Researcher: The target is a bacterial flagellar FlbD family protein, and the binder is an antibody Fv.

Target sequence: MIKVTRFNGEEFVINCDLIEHVEHTPDTVITLTNGHRFVVKESVDEVIGRVLLFKKSIYQFGSNE

Starting design: VH: EVQLVQSGAEVKKPGESLKISCKGSGYTDTDYFIGWVRQMPGKGLEWMGDIHLGNSRTYYSEKFKVQVTISADKSISTAYLQWSSLKASDTAMYYCARLDAEHLGGLAYWGQGTLVTVSS VL: DIVMTQTPLSLSVTPGQPASISCRSSQSLEKLFGYTLLHWYLQKPGQSPQLLIYEVSKRAEGVPDRFSGSGSGTDFTLKISRVEAEDVGVYYCMQNQDVLPTFGQGTKVEIK

Predicted structure:
């Protein structure tokens, strides 16, 4: 799950496993696998960076979970 | 503006305990990583380990895994690096740094460093 | 652990001349969503490290365009087209592709 921001400042959470595309057109547009699209304030790099850091946060060798 | 402010320099004797801190400011969420980086006198940078402030998950370099404890208090946006028994070989500069999403996990924000001197 | 190896370990450069620093990883840095998480830092004398280049070739904010990064797989290069006095310090590559980030040994750049 990653938090992103609409242009009106409203924050919302996306299941990053459902992201199909992230594009710059010239706004950042996140397209989900179900075809839903969101325009967000974050850059493409920042969206991808949030996905990378989220996956790091749930991936841990040697954890007793 | 994002800032990381570390606790002040320490002069210690072998066998003493120590806990140093890294306080973040200029952001409101706790969904980020703080890493600890050691730099021995005249040497390069070594990643010691990191912690996610939001869920407290830690990951240590094998070299440091049993030598230090990394912890956090997310209510005050602070990460800690802790020794139960210091050795002279622990003399070094210790940096904290934040992994930054906008820079694809690059370390865009660094603390000023905490010099730890351990001598008899 | 992924071992990062920098060459040379030190450089002495005439002002205005180019410099080139190599960084080699012990394993290929595979692309995640088309990204290779290889970053470069500069530590000026007496200062904390600062991010210089992220994701192989992207300059951090305020970094002059005389700095450029390139490479793929296991081989990466930082170039300074014209070295200036303010570029003195130690340069480090770092990979954050693996769960454990690792740094190269550092390359000290001096003006002669």
């Amino acid at each position: 799950m990653i938090k992103v921001t609409r242009f009106n400042g409203e924050e919302f959470v996306i299941n990053c496993d459902l992201i199909e595309h992230v594009e710059h057109t010239p706004d950042t547009v996140i397209t989900l696998t179900n075809g839903h699209r969101f325009v967000v304030k974050e850059s493409v790099d920042e969206v991808i960076g949030r996905v990378l850091l989220f996956k790091k946060s749930i991936y841990q060798f040697g954890s007793n979970e | 503006e994002v800032q990381l402010v570390q606790s002040g320099a320490e002069v210690k004797k072998p066998g003493e305990s120590l806990k140093i801190s890294c306080k973040g400011s200029g952001y409101t969420d706790t969904d980020y990583f703080i890493g600890w980086v050691r730099q021995m006198p005249g040497k390069g940078l070594e990643w010691m380990g990191d912690i996610h402030l939001g869920n407290s998950r830690t990951y240590y370099s094998e070299k440091f895994k049993v030598q230090v404890t990394i912890s956090a208090d997310k209510s005050i946006s602070t990460a800690y690096l802790q020794w139960s028994s210091l050795k002279a070989s622990d003399t070094a500069m210790y940096y904290c740094a934040r992994l930054d999403a906008e820079h694809l996990g690059g370390l865009a924000y660094w603390g000023q460093g905490t010099l730890v001197t351990v001598s008899s | 652990d992924i071992v990062m190896t920098q060459t040379p370990l030190s450089l002495s450069v005439t002002p205005g001349q180019p410099a080139s620093i190599s960084c080699r990883s012990s394993q290929s840095l595979e692309k995640l969503f088309g990204y290779t998480l290889l970053h470069w830092y500069l530590q000026k004398p007496g200062q904390s490290p600062q991010l210089l280049i992220y994701e192989v070739s992207k300059r951090a904010e305020g970094v002059p365009d005389r700095f450029s990064g390139s490479g793929s797989g296991t081989d990466f290069t930082l170039k300074i087209s014209r070295v200036e006095a303010e570029d003195v310090g130690v340069y480090y590559c770092m990979q954050n592709q693996d769960v454990l980030p690792t740094f190269g040994q550092g390359t000290k750049v001096e003006i002669k």

Where does the antibody sit?

Modeller: Mainly along the target's helix from Val44 to Ile58 and the loop after it. Structures and outcomes alike are computed, with no experiment to confirm them. HC and LC mark the antibody's heavy and light chains, each numbered sequentially.

Researcher: Does the antibody bind better with HC His52 to Arg?

Modeller: No, it is predicted to bind worse. Arginine keeps the histidine's contact with target Ser57 and adds a hydrogen bond to it, while HC Asp50 gains one to target Gln60. However, LC Tyr35 loses its hydrogen bond to target Asp45, which may offset those gains.

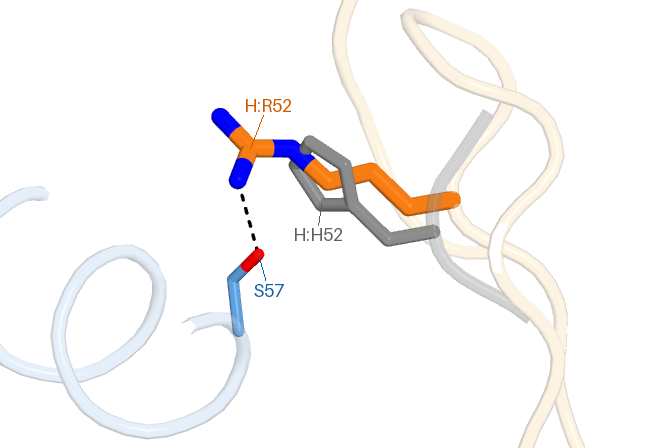
HC His52 to Arg beside target Ser57, with the old side chain gray, the new one orange and the target blue. The close-ups each come from a single predicted structure, whose polar contacts are dashed; a bond that most other predictions lack is treated as absent in the text.

Researcher: Judge HC Glu102 to Asp: does binding drop?

Modeller: No, predicted binding holds steady. The shorter side chain stops resting against target Glu46, but its negative charge stays close, so repulsion probably persists. The start remains the current lead.

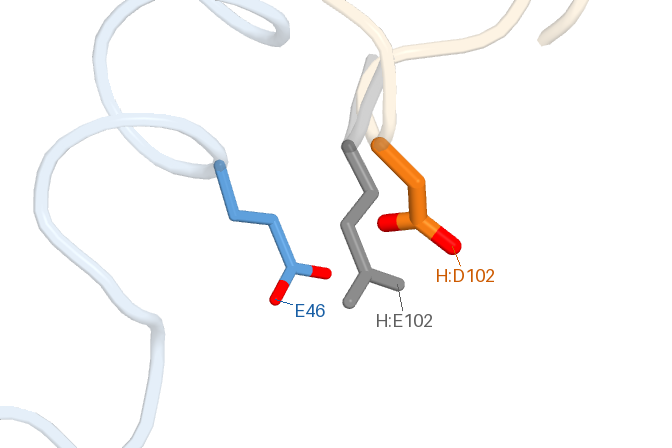
HC Glu102 to Asp, with target Glu46.

Researcher: Does the variant pairing HC Asp100 to Arg with LC Pro101 to Ser lose or gain affinity?

Modeller: It loses a great deal of predicted affinity. The original residues only graze target Leu53 and Lys56, respectively. The variant cannot be placed reliably on the target, so contacts offer no explanation, and neither edit can be blamed alone.

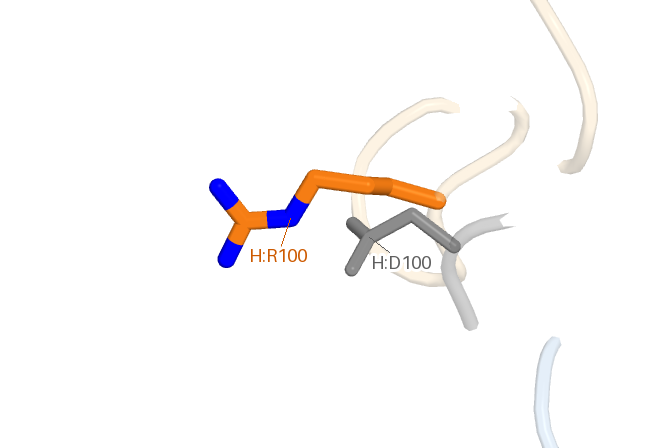
HC Asp100 to Arg, with no target residue near enough to draw.

Researcher: With HC Asp50 to Glu, does it bind less or more avidly?

Modeller: About equally avidly, as modelled. Aspartate only brushes target Lys56, whereas the longer glutamate forms a salt bridge with it. The cost of stripping water from both charges may cancel the attraction. The edit is not kept.

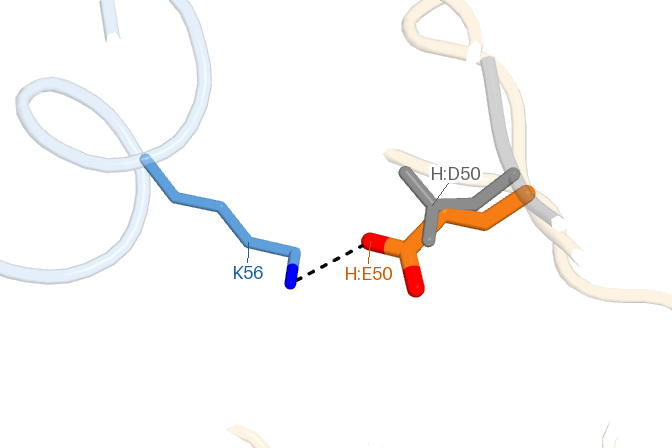
HC Asp50 to Glu, with target Lys56.

Researcher: Does HC Leu104 to Lys weaken or strengthen the grip?

Modeller: It greatly weakens the predicted grip. Leucine lies against target Asp45 and Ile48, and with lysine no dependable binding arrangement emerges. Despite the nearby acid, this spot probably needs a nonpolar side chain to cover the isoleucine.

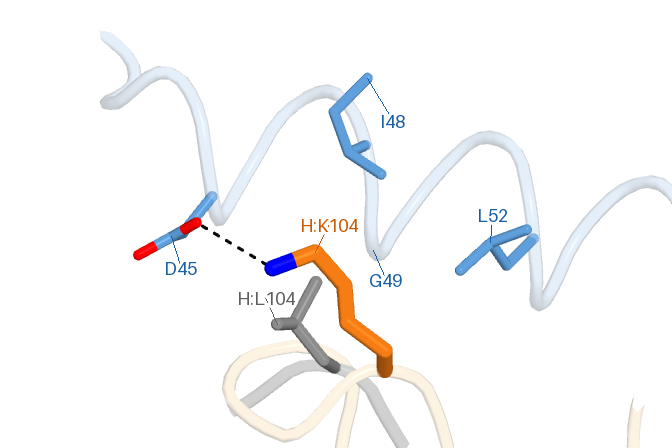
HC Leu104 to Lys, with target Asp45, Ile48, Gly49 and Leu52.

Researcher: Is HC Ala101 to Leu an improvement?

Modeller: No, a large predicted regression. Alanine fits against target Gly49 and Arg50, while the leucine variant's position is uncertain. Glycine has no side chain and lets a partner approach the helix closely, so leucine is probably too bulky.

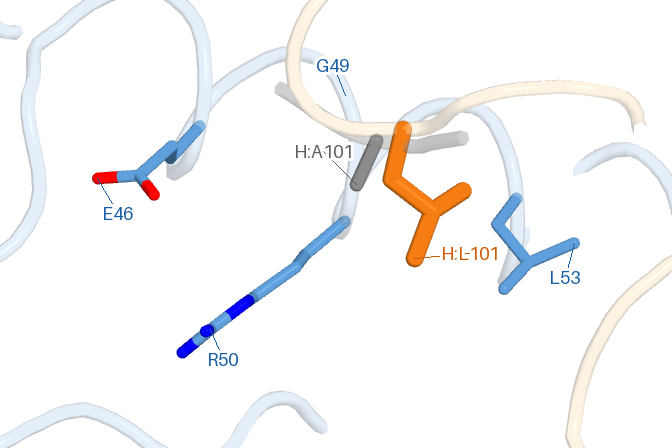
HC Ala101 to Leu, with target Glu46, Gly49, Arg50 and Leu53.

Researcher: Does it bind better with HC Glu102 to Ala?

Modeller: Yes, better in the prediction, and this becomes the current lead. Alanine still touches target Glu46 but brings no negative charge, which likely relieves repulsion. HC Tyr59 also gains hydrogen bonds to the target backbone, but those appear without benefit in the HC Asp102 and HC Glu50 variants, so charge is the likelier explanation.

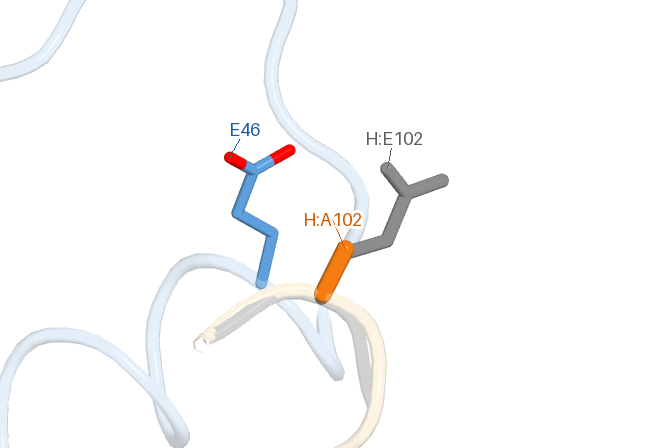
HC Glu102 to Ala, with target Glu46.

Researcher: Judge LC Leu37 to Phe together with LC Pro101 to Leu: does binding drop?

Modeller: No, predicted binding climbs, and both edits join the current lead. LC Phe37 meets target Leu52 as the leucine did, and LC Leu101, like the proline, only skims target Lys56. LC Leu32 and LC Phe33 pick up contacts with target Val51 and Ile48, respectively. Hydrophobic packing may be snugger, but the two edits' shares cannot be separated.

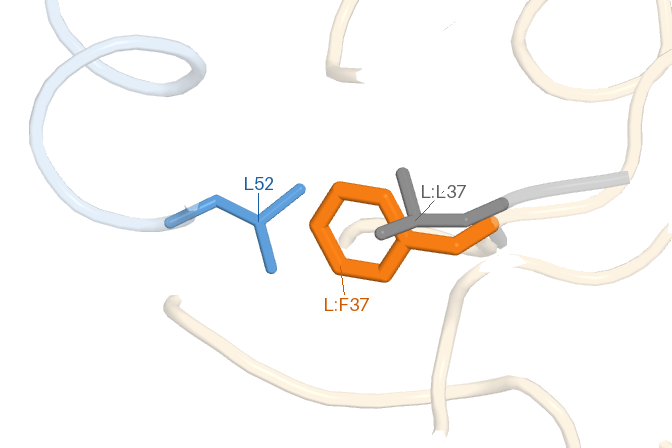
LC Leu37 to Phe, with target Leu52.

Researcher: Does LC Lys31 to Tyr lose or gain affinity against the current lead?

Modeller: It gains predicted affinity and is carried forward. Lysine has no consistent contact, whereas tyrosine leans on target Leu52, plausibly shielding more of it from water. Target Asp45 also gains a hydrogen bond from LC Tyr54 and packing from LC Lys58.

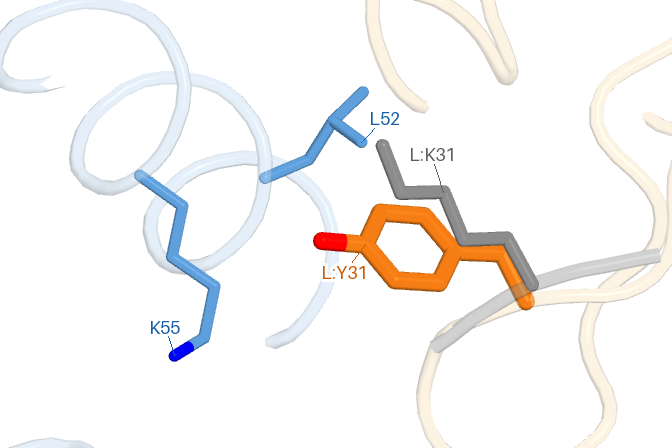
LC Lys31 to Tyr, with target Leu52 and Lys55.

Researcher: Does the LC Leu32 to Asp variant bind less or more avidly?

Modeller: Less avidly, by prediction. Leucine nestles against target Val51, Leu52 and Lys55, and aspartate holds none of them. The contacts just gained by LC Tyr31, Tyr54 and Lys58 also disappear. A short, charged side chain seems poorly suited to this largely hydrophobic patch.

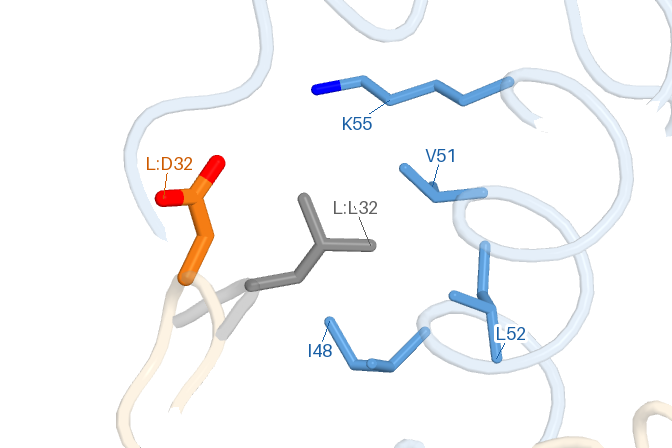
LC Leu32 to Asp, with target Ile48, Val51, Leu52 and Lys55.

Researcher: Does HC Tyr59 to Leu weaken or strengthen the grip?

Modeller: Neither, the modelled grip is essentially unchanged. Leucine gives up the hydrogen bonds to the backbone of target Lys56 and Tyr59, yet still lies against both residues and target Phe61. Packing may therefore matter more here than those bonds. The current lead keeps tyrosine.

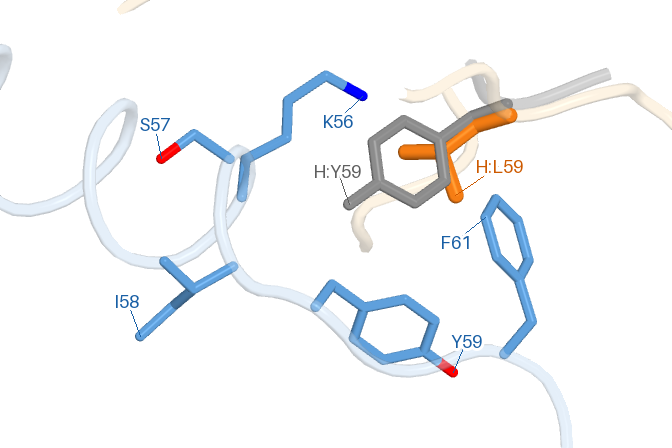
HC Tyr59 to Leu, with target Lys56, Ser57, Ile58, Tyr59 and Phe61.

Researcher: Is HC Phe33 to Leu an improvement?

Modeller: No, a predicted regression. The ring spans target Leu53, Lys56 and Ser57, and leucine misses the serine. Target Lys56 gains a backbone hydrogen bond from LC Asp98, but loses its contacts with HC Tyr59 and the salt bridge that HC Asp50 makes in the current lead. The broader ring may help organize this cluster.

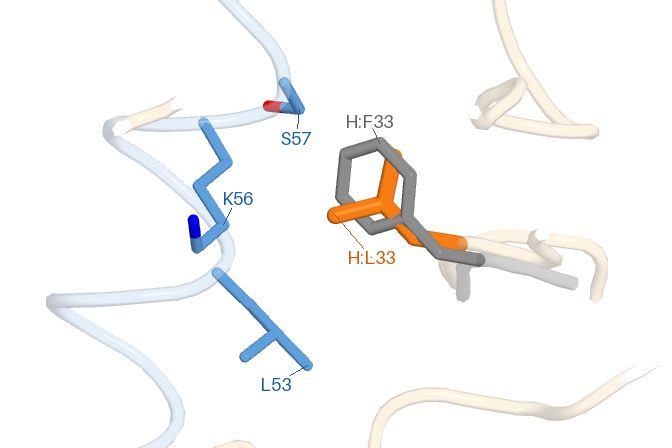
HC Phe33 to Leu, with target Leu53, Lys56 and Ser57.

Researcher: Does it bind better with LC Lys58 to Arg plus LC Val99 to Leu?

Modeller: No, computed binding is worse. Arginine keeps the salt bridge to target Asp45 but not the packing. Leucine retains the backbone hydrogen bond to target Lys56 and contact with target Tyr59, while trading packing against target Phe61 for Lys56. HC Ala102 also leaves target Glu46, and LC Tyr54 loses its bond to target Asp45. Either edit, or both, could be responsible.

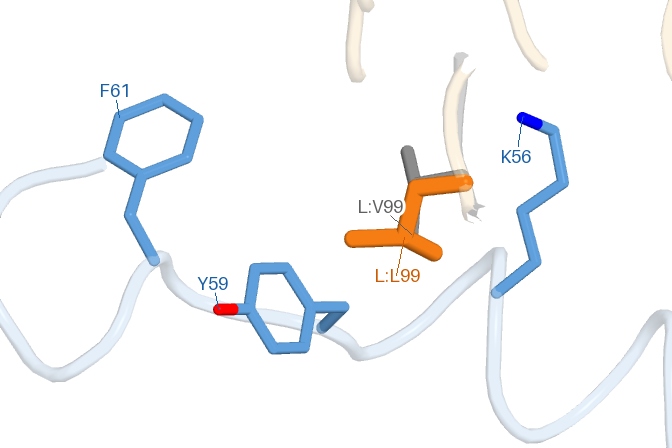
LC Val99 to Leu, with target Lys56, Tyr59 and Phe61.

Researcher: Judge HC Ala102 to Arg: does binding drop?

Modeller: No, it is expected to hold steady, so alanine stays. Both residues touch target Glu46, and arginine forms no salt bridge there. Across the four side chains at this position, avoiding a negative charge seems to matter, while a positive one adds nothing evident.

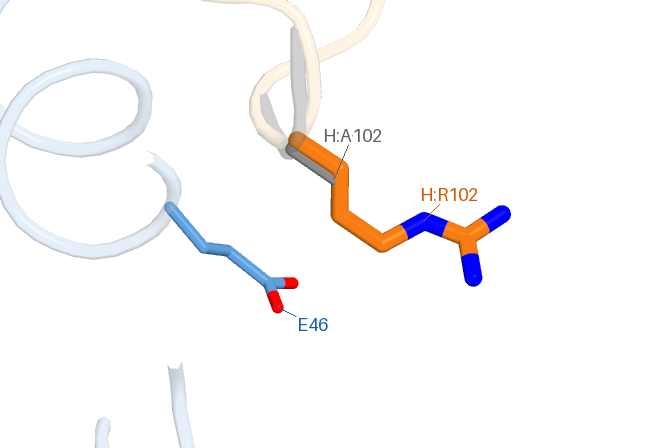
HC Ala102 to Arg, with target Glu46.

Researcher: Does HC Thr58 to Lys lose or gain affinity?

Modeller: Neither gain nor loss is predicted, and threonine stays. It has no stable target contact, and lysine only just reaches target Glu65, probably too loosely to help. HC Tyr59 loses contact with target Phe61 at no apparent cost.

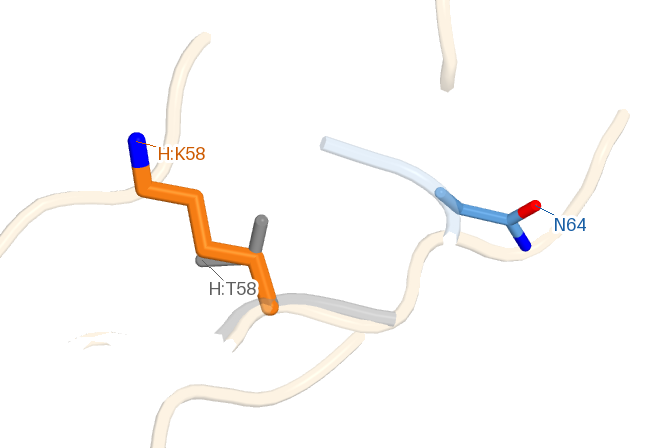
HC Thr58 to Lys, with target Asn64.

Researcher: Which design comes out best overall?

Modeller: The one carrying HC Glu102 to Ala, LC Leu37 to Phe, LC Pro101 to Leu and LC Lys31 to Tyr. It is predicted to bind far better than the start, with a confidently modelled interface.

Its sequence: VH: EVQLVQSGAEVKKPGESLKISCKGSGYTDTDYFIGWVRQMPGKGLEWMGDIHLGNSRTYYSEKFKVQVTISADKSISTAYLQWSSLKASDTAMYYCARLDAAHLGGLAYWGQGTLVTVSS VL: DIVMTQTPLSLSVTPGQPASISCRSSQSLEYLFGYTFLHWYLQKPGQSPQLLIYEVSKRAEGVPDRFSGSGSGTDFTLKISRVEAEDVGVYYCMQNQDVLLTFGQGTKVEIK

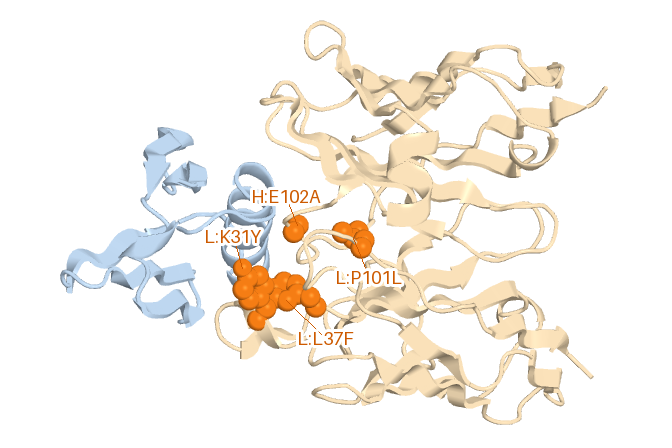
The whole final complex, with the target pale blue, the antibody pale orange and side chains that differ from the start as orange spheres.

Researcher: What does this target want from a binder?

Modeller: The predictions favor hydrophobic cover over target Ile48, Val51 and Leu52, supplied by HC Leu104, LC Leu32 and aromatic rings at LC positions 31, 33, 35 and 37. They favor a small residue at HC position 101, facing target Gly49, and a non-acidic one at HC position 102, beside target Glu46.

Further along, they prefer phenylalanine to leucine at HC position 33, across target Leu53, Lys56 and Ser57. HC position 59 accepts tyrosine or leucine, and joins LC Val99 in covering target Tyr59 and Phe61. In the best design, polar partners complete the interface: LC Lys58 and LC Tyr54 for target Asp45, and HC Asp50 for target Lys56.

The predictions argue against charges in place of HC Leu104 or LC Leu32, bulk at HC position 101 and arginine at HC position 52. They also disfavor two pairings, HC Arg100 with LC Ser101 and LC Arg58 with LC Leu99. Overall, they reward close nonpolar fit and removal of a like charge more reliably than an added hydrogen bond or salt bridge.